A lone tryptophan sits among the helices of the target, a DUF2573 domain-containing protein from Bacillaceae, on a surface where nonpolar side chains mingle with lysines and arginines.

The target sequence: MDKTFKDQFDGLFEKYCDLLIGTSEADRQERVQMWALYTHMAKTMPNLVRHWNAEYPEFKLAMKQVSTEVKEMNEQHRENNQKRKDD

The 93-residue minibinder that served as the first working design: SFEITKEEFERLQRLVQEQTGPSEEDIEELERMAENGEAARAARIFRSEIEWTRALLADPNTAISRSELESFLEKYQRALERAEALAAEEAAN

Modelled complex:
Amino acid sequence: MDKTFKDQFDGLFEKYCDLLIGTSEADRQERVQMWALYTHMAKTMPNLVRHWNAEYPEFKLAMKQVSTEVKEMNEQHRENNQKRKDD
Amino acid sequence: SFEITKEEFERLQRLVQEQTGPSEEDIEELERMAENGEAARAARIFRSEIEWTRALLADPNTAISRSELESFLEKYQRALERAEALAAEEAAN
Repeated sequence: MDKTFKDQFDGLFEKYCDLLIGTSEADRQERVQMWALYTHMAKTMPNLVRHWNAEYPEFKLAMKQVSTEVKEMNEQHRENNQKRKDD
Repeated sequence: SFEITKEEFERLQRLVQEQTGPSEEDIEELERMAENGEAARAARIFRSEIEWTRALLADPNTAISRSELESFLEKYQRALERAEALAAEEAAN
């Protein structure tokens, strides 16, 4: 994998996180990545995701928590944007 | 604009819940977690599940029947009450 391409891809995902949750801090970016990939897999291969969740119930619960955290960060980010517009 | 709308983001969140679904097994596993000394963690997850279940009830296009969602919502609420009671006992000790 070419390093220049990899850096450009990483930059795209950092911008995605900035727009989605207002930060690209590493641990929050990791949660967004997990959420985005899981969401895509649930959309495109739901039987695989259901199989994995049945095999690993702790994983299913952890992913519910990750999804909730991404939602909460998105909501906070939208609130912060609304406050700036109201100023 | 580059940004995802609130409506589209919430739709993606509901899609995941709909595809992975609530289940009786989820409730049983969370109740075991609560009984095994992790009641506060279980309660937090039950509260999240209740939020998602209510979001699916508000969506007229959800594939899961309203009566099934309402049944799970009631079960989650009862389980949350039990988990919160256990969490309070754990905190007192």

All structures and all shifts in binding described here were computed, and none was checked by experiment.

The first candidate combined E3L, T5S, T20G and S48F. On the target, the original residues touched Leu19, Arg78, both Tyr38 and Lys60, and Thr68, respectively. Relative to the working design, it was predicted to bind far worse. No reliable pose emerged, so no single change could be blamed.

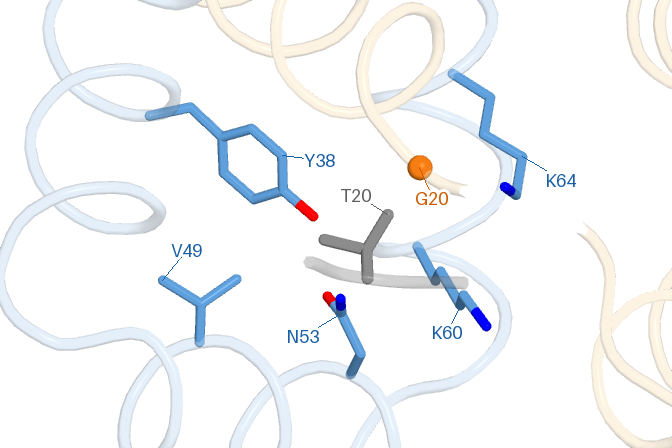
T20G overlaid on the earlier pose near target Tyr38 and Lys60, with the old side chain gray, the new residue orange and target residues blue. In every panel, a dashed line is a polar contact in that particular model; some don't hold up in repeat predictions, and the text doesn't count them.

I4K and E29R replaced an isoleucine whose backbone hydrogen-bonded to target Arg78 and a glutamate near target Glu58. Judged against the working design, they conferred diminished predicted binding. The pose was uncertain, but a lysine beside target Arg78 may have cost more than relieving the acidic pair gained.

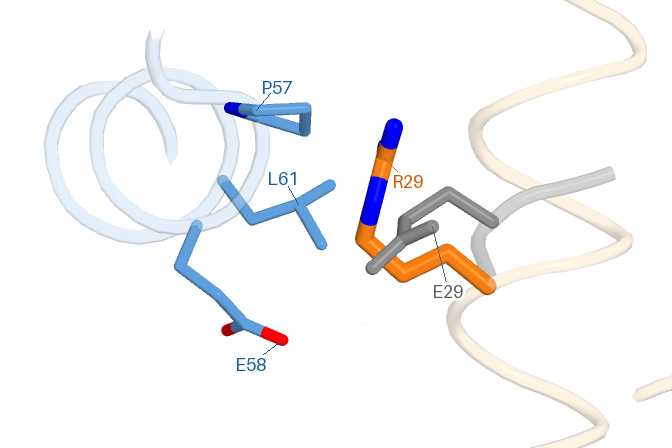
E29R near target Pro57, Glu58 and Leu61.

F2V and I45T altered a phenylalanine resting on target Leu19 and an isoleucine grazing target Gln65. The modelled interaction lost strength. Without a dependable structure, reduced nonpolar contact was only a plausible explanation.

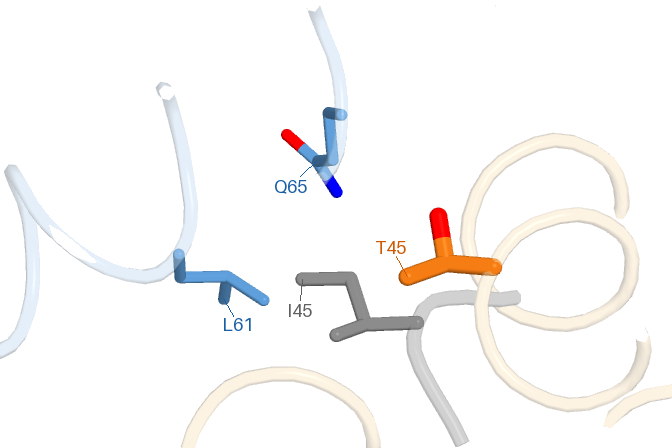
I45T beside target Leu61 and Gln65.

I4D and G21W changed residues whose backbones bonded to target Arg78 and Lys60, respectively. With both, the complex was expected to be much less stable. It could not be modelled with confidence; perhaps the binder's loop needed glycine's flexibility.

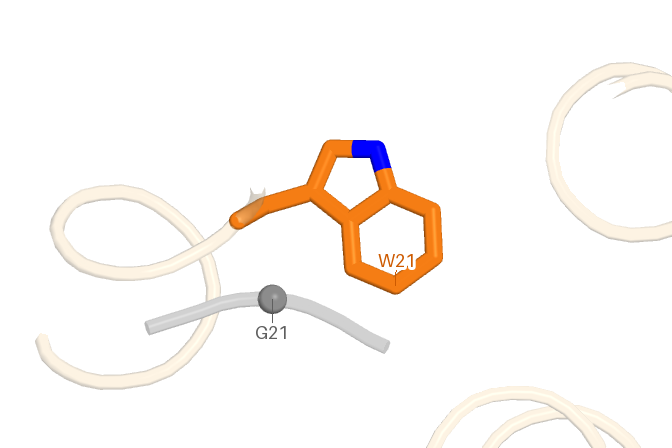
G21W, with no target residue close enough to be drawn.

L15A and E49D shortened a leucine lying against target Ala42 and Lys43 and a glutamate salt-bridged to target Lys64. The prediction classed the pair as affinity-reducing. The geometry remained unsettled, though either side chain might have fallen short of its partners.

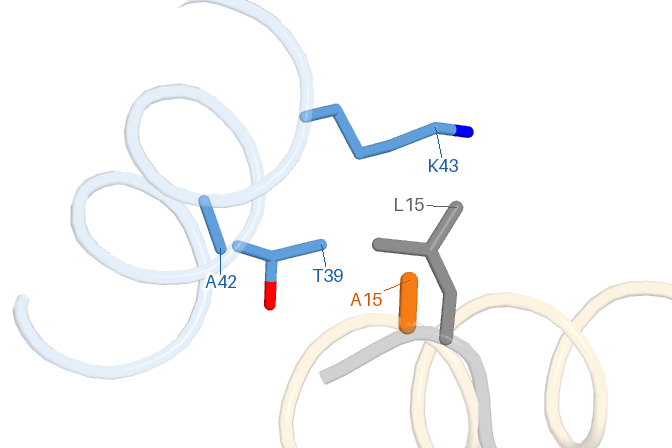
L15A near target Thr39, Ala42 and Lys43.

E3F and T20Y replaced the glutamate on target Leu19 and the threonine contacting target Tyr38 and Lys60. This candidate was predicted to bind about as well as the working design, which was kept. In a shifted pose, the phenylalanine also reached target His77 and Arg78, while the tyrosine added hydrogen bonds to target Ser67 and the Met63 backbone. Bonds lost elsewhere, to target Arg50 and Arg78, may have offset those gains.

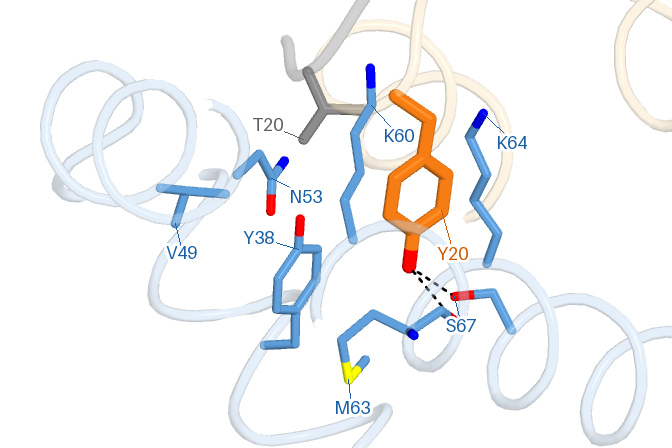
T20Y among target Tyr38, Met63, Lys64 and Ser67.

E3V, V16D, I45S and S48L came next, at positions facing target Leu19, both Tyr38 and Thr39, Gln65, and Thr68, respectively. Together they sharply diminished computed binding. No trustworthy pose resulted, but burying aspartate's charge where valine had packed was one likely cost.

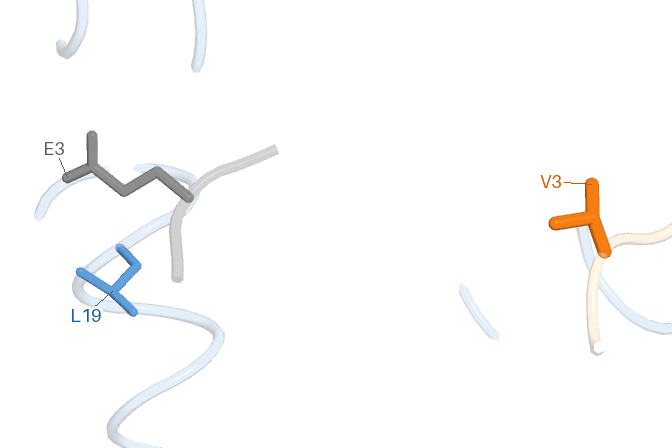
E3V beside target Leu19, with the variant laid onto the earlier pose.

T20V and E29L put nonpolar residues in place of the threonine on target Tyr38 and the glutamate near target Glu58. The modelled interaction gained strength, and this became the working design. As the pose shifted, the valine packed against target Tyr38, Lys60 and Lys64, the leucine met target Ala54, and binder Gln13 hydrogen-bonded to target Ser67. Added packing and relief of charge repulsion could both have contributed.

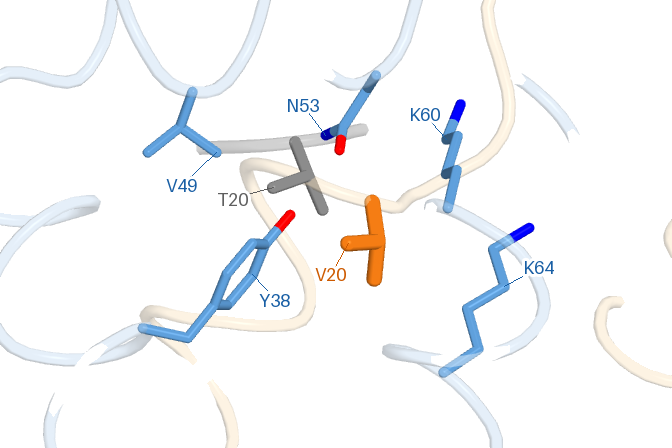
T20V among target Tyr38, Lys60 and Lys64.

Q19W alone replaced a glutamine nestled against target Ala42, Pro46 and Val49, its backbone bonded to target Asn53. With tryptophan there, the complex was expected to be far less stable. No clear placement was found, and the rigid ring was probably too large for the space.

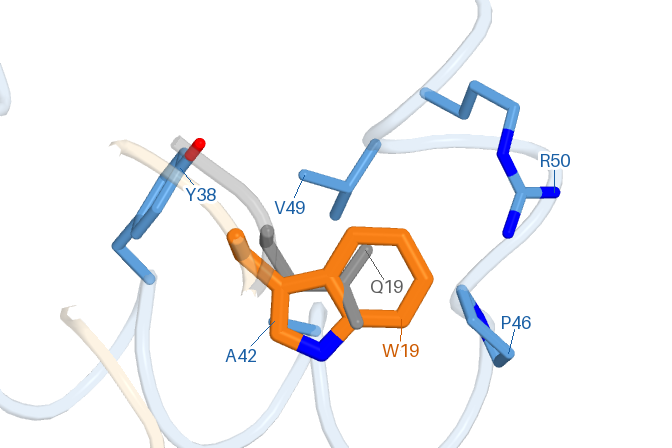
Q19W near target Ala42, Pro46 and Val49.

Q19W was then paired with V20Q, which replaced the valine touching target Tyr38, Lys60 and Lys64. The pair was computed to be strongly affinity-reducing. Its contacts were unresolved, but the neighboring glutamine evidently did not rescue the tryptophan.

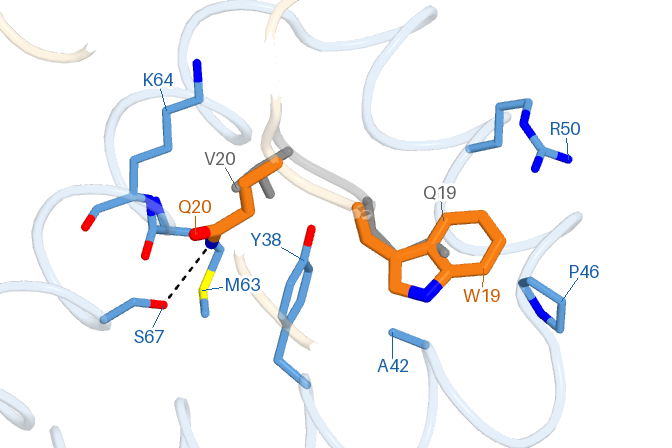
Q19W and V20Q near target Tyr38, Pro46 and Lys64.

I4D, Q13W, V16Y and E49I changed residues that, in order, bonded to target Arg78, bonded to Ser67, packed against Tyr38 and Thr39, and paired with Lys64. Relative to the working design, predicted binding was far worse. No firm pose explained this, although removing a hydrogen-bonding side chain and a salt bridge may have mattered.

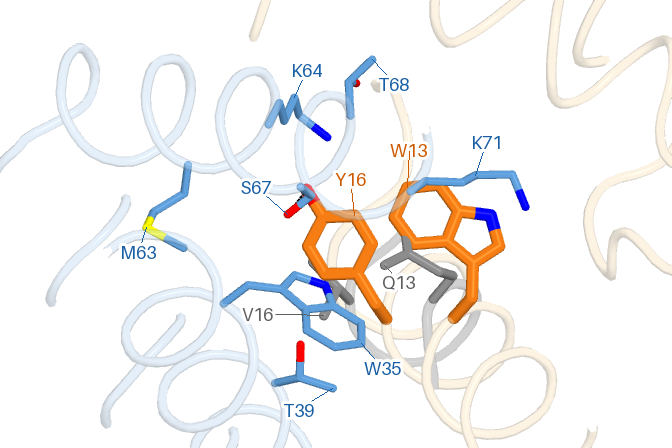
V16Y and Q13W near target Trp35, Thr39, Ser67 and Lys71.

V20R, on its own, replaced the valine between target Tyr38, Lys60 and Lys64. It conferred greatly diminished binding in the prediction. The pose was doubtful, but since bulky tyrosine had been accommodated here, repulsion from the two lysines seemed a likelier cause than size.

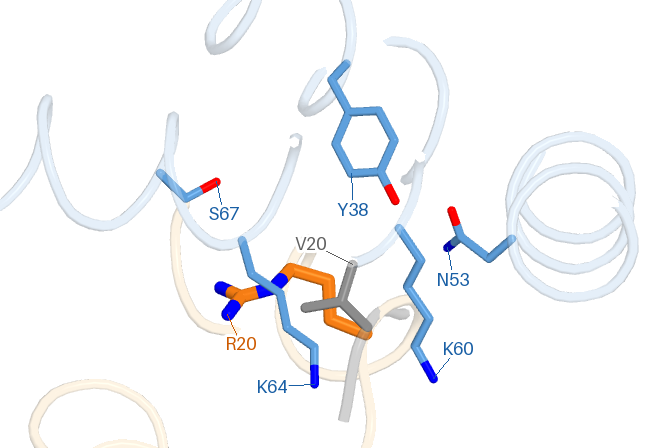
V20R among target Tyr38, Lys60 and Lys64.

D26I exchanged an aspartate salt-bridged to target Lys60 for isoleucine. The modelled interaction gained a great deal of strength, and the change joined the working design. The isoleucine lay against target Lys60 and Leu61, while binder Gln19 rearranged its contacts and binder Glu25 reached target Ala54. An exposed salt bridge competes with water, so covering leucine and the hydrocarbon stem of lysine was probably worth more.

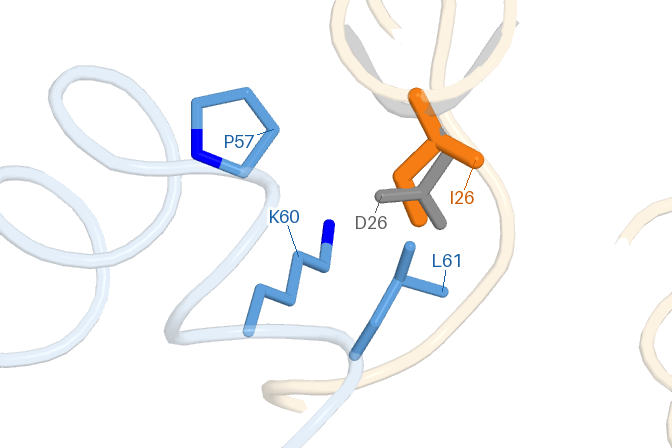
D26I near target Pro57, Lys60 and Leu61, with the old binder laid onto the new pose.

I4K and L15Q replaced the isoleucine bonded through its backbone to target Arg78 and the leucine on target Lys43. With these, the complex was expected to be much less stable. The new contacts could not be established, but both positions may have preferred nonpolar side chains.

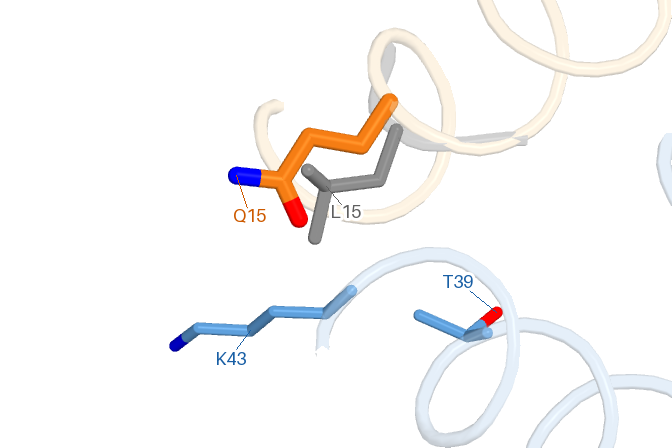
L15Q beside target Thr39 and Lys43.

I4F and I26Q changed the isoleucine at target Arg78 and the one covering target Lys60 and Leu61. The prediction marked them as strongly affinity-reducing. The phenylalanine kept the backbone bond and reached target Tyr16 and Leu20, whereas the glutamine hydrogen-bonded to target Lys60 but left Leu61. Given the effect of D26I alone, that lost nonpolar contact was the likelier cause.

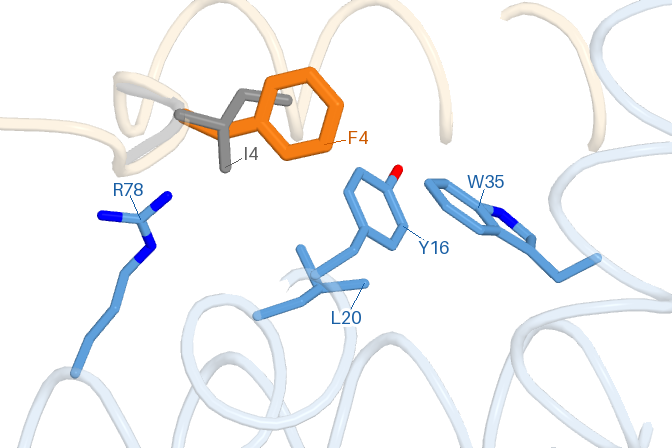
I4F near target Tyr16, Leu20 and Arg78.

I4W altered the same isoleucine by target Arg78, while F9N replaced a phenylalanine surrounded by target Leu20, Trp35, Val70, Lys71 and Asn74. This candidate was predicted to bind far worse than the working design. The new tryptophan touched target Tyr16 and Leu20 but lost the backbone bond, and the asparagine only hydrogen-bonded to target Asn74. Emptying the phenylalanine's pocket probably outweighed those additions.

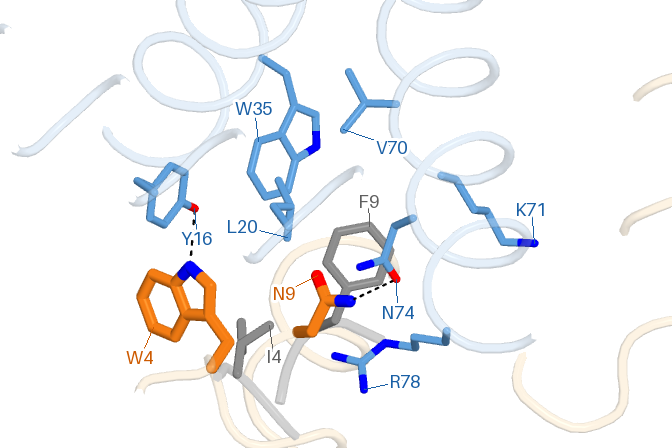
F9N and I4W near target Leu20, Trp35, Val70 and Asn74.

F2W, I4M, L15V and V20G changed residues contacting target Leu19, Arg78, Lys43, and both Tyr38 and Lys64, respectively. Judged against the working design, they conferred improved predicted binding, and all four were carried forward. On the target, the tryptophan added contact with Lys15, the methionine with Leu20 and the new valine with Ala42, while the glycine kept only the backbone bond to Lys64. Broader packing may have paid for the missing side chain, though no change was isolated.

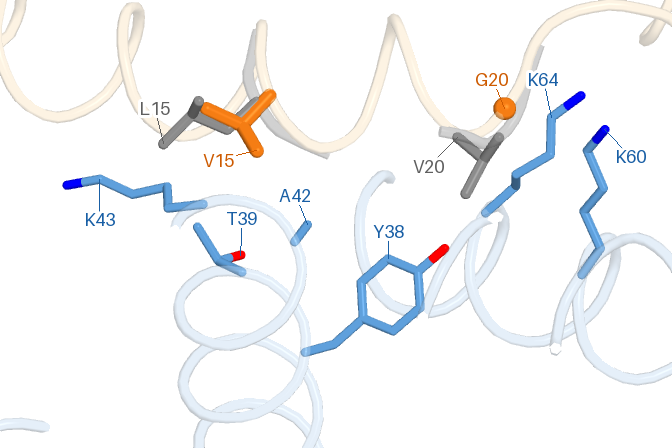
L15V and V20G near target Tyr38, Ala42, Lys43 and Lys64.

Q19G replaced a glutamine that now touched target Val49 and hydrogen-bonded to target Asn53 and the Pro46 backbone. The modelled interaction lost much of its strength. Glycine merely brushed target Val49, Arg50 and Asn53, suggesting that glutamine's reach and amide group had secured this spot.

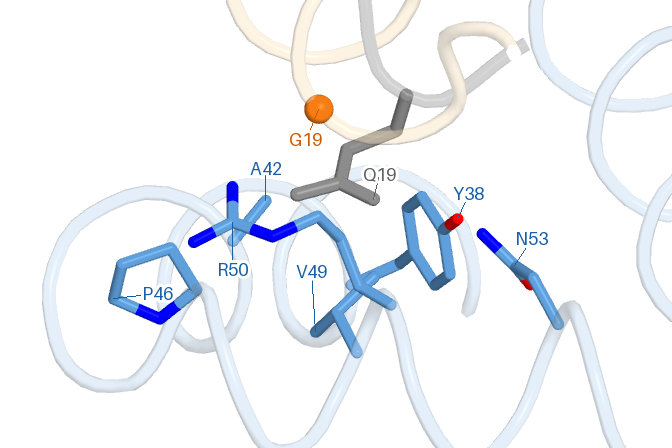
Q19G near target Pro46, Val49 and Asn53.

E3Y, V15D and G20E changed residues on target Leu19, both Ala42 and Lys43, and Lys64, and came with P22D, at a proline with no steady partner. With all four, the complex was expected to be far less stable. Binder Asp15 and Glu20 formed salt bridges to target Lys43 and Lys64, the tyrosine stayed on target Leu19, and binder Asp22 scarcely reached target Lys60. However, hydrogen bonds to target Arg78 and Ser67 disappeared. Those losses, and the cost of stripping water from the new charges, may have outweighed the bridges.

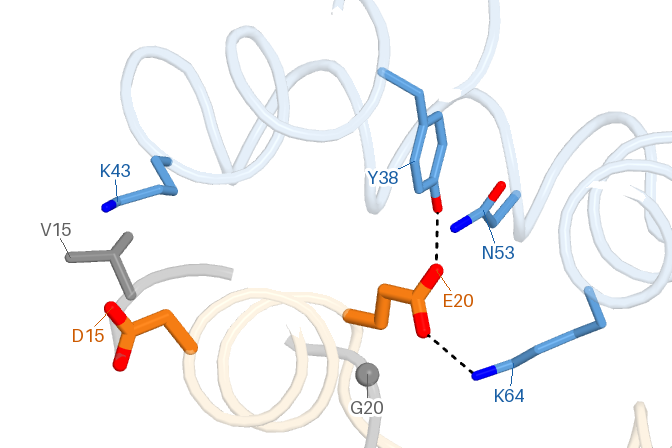
G20E and V15D near target Tyr38, Lys43 and Lys64, with the old binder laid onto the new pose.

The best design carried F2W, I4M, L15V, T20G, D26I and E29L, and was predicted to bind far better than the start.

Its sequence: SWEMTKEEFERLQRVVQEQGGPSEEIIELLERMAENGEAARAARIFRSEIEWTRALLADPNTAISRSELESFLEKYQRALERAEALAAEEAAN

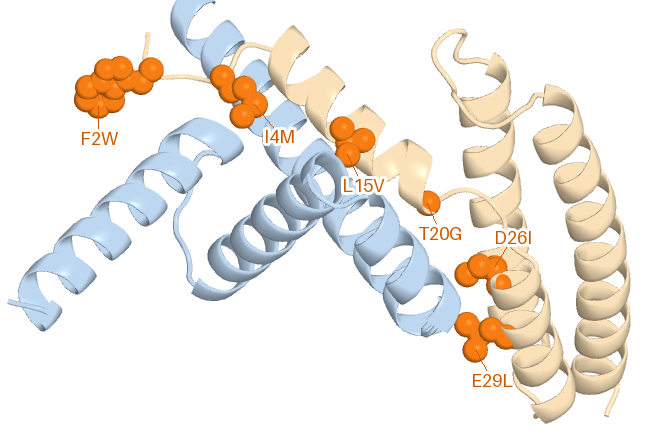
The final complex, with the target pale blue, the binder pale orange and side chains that differ from the start as orange spheres.

Against this target, the predictions favored nonpolar packing supported by well-placed hydrogen bonds. The clearest evidence came from single changes: binder position 26 favored isoleucine over aspartate against target Lys60 and Leu61, and position 19 favored glutamine over both tryptophan and glycine. Grouped changes suggested keeping binder Phe9 in the pocket by target Trp35, an aromatic residue at binder position 2, and nonpolar residues at 4, 15, 16 and 29. The best design also retained backbone bonds to target Lys60, Lys64 and Arg78, along with binder Glu49's salt bridge. Binder position 20 accommodated uncharged residues of quite different sizes, depending on the accompanying changes. The predictions argued against arginine there, and against trading nonpolar contacts for polar or charged ones, even where a target lysine offered a salt bridge.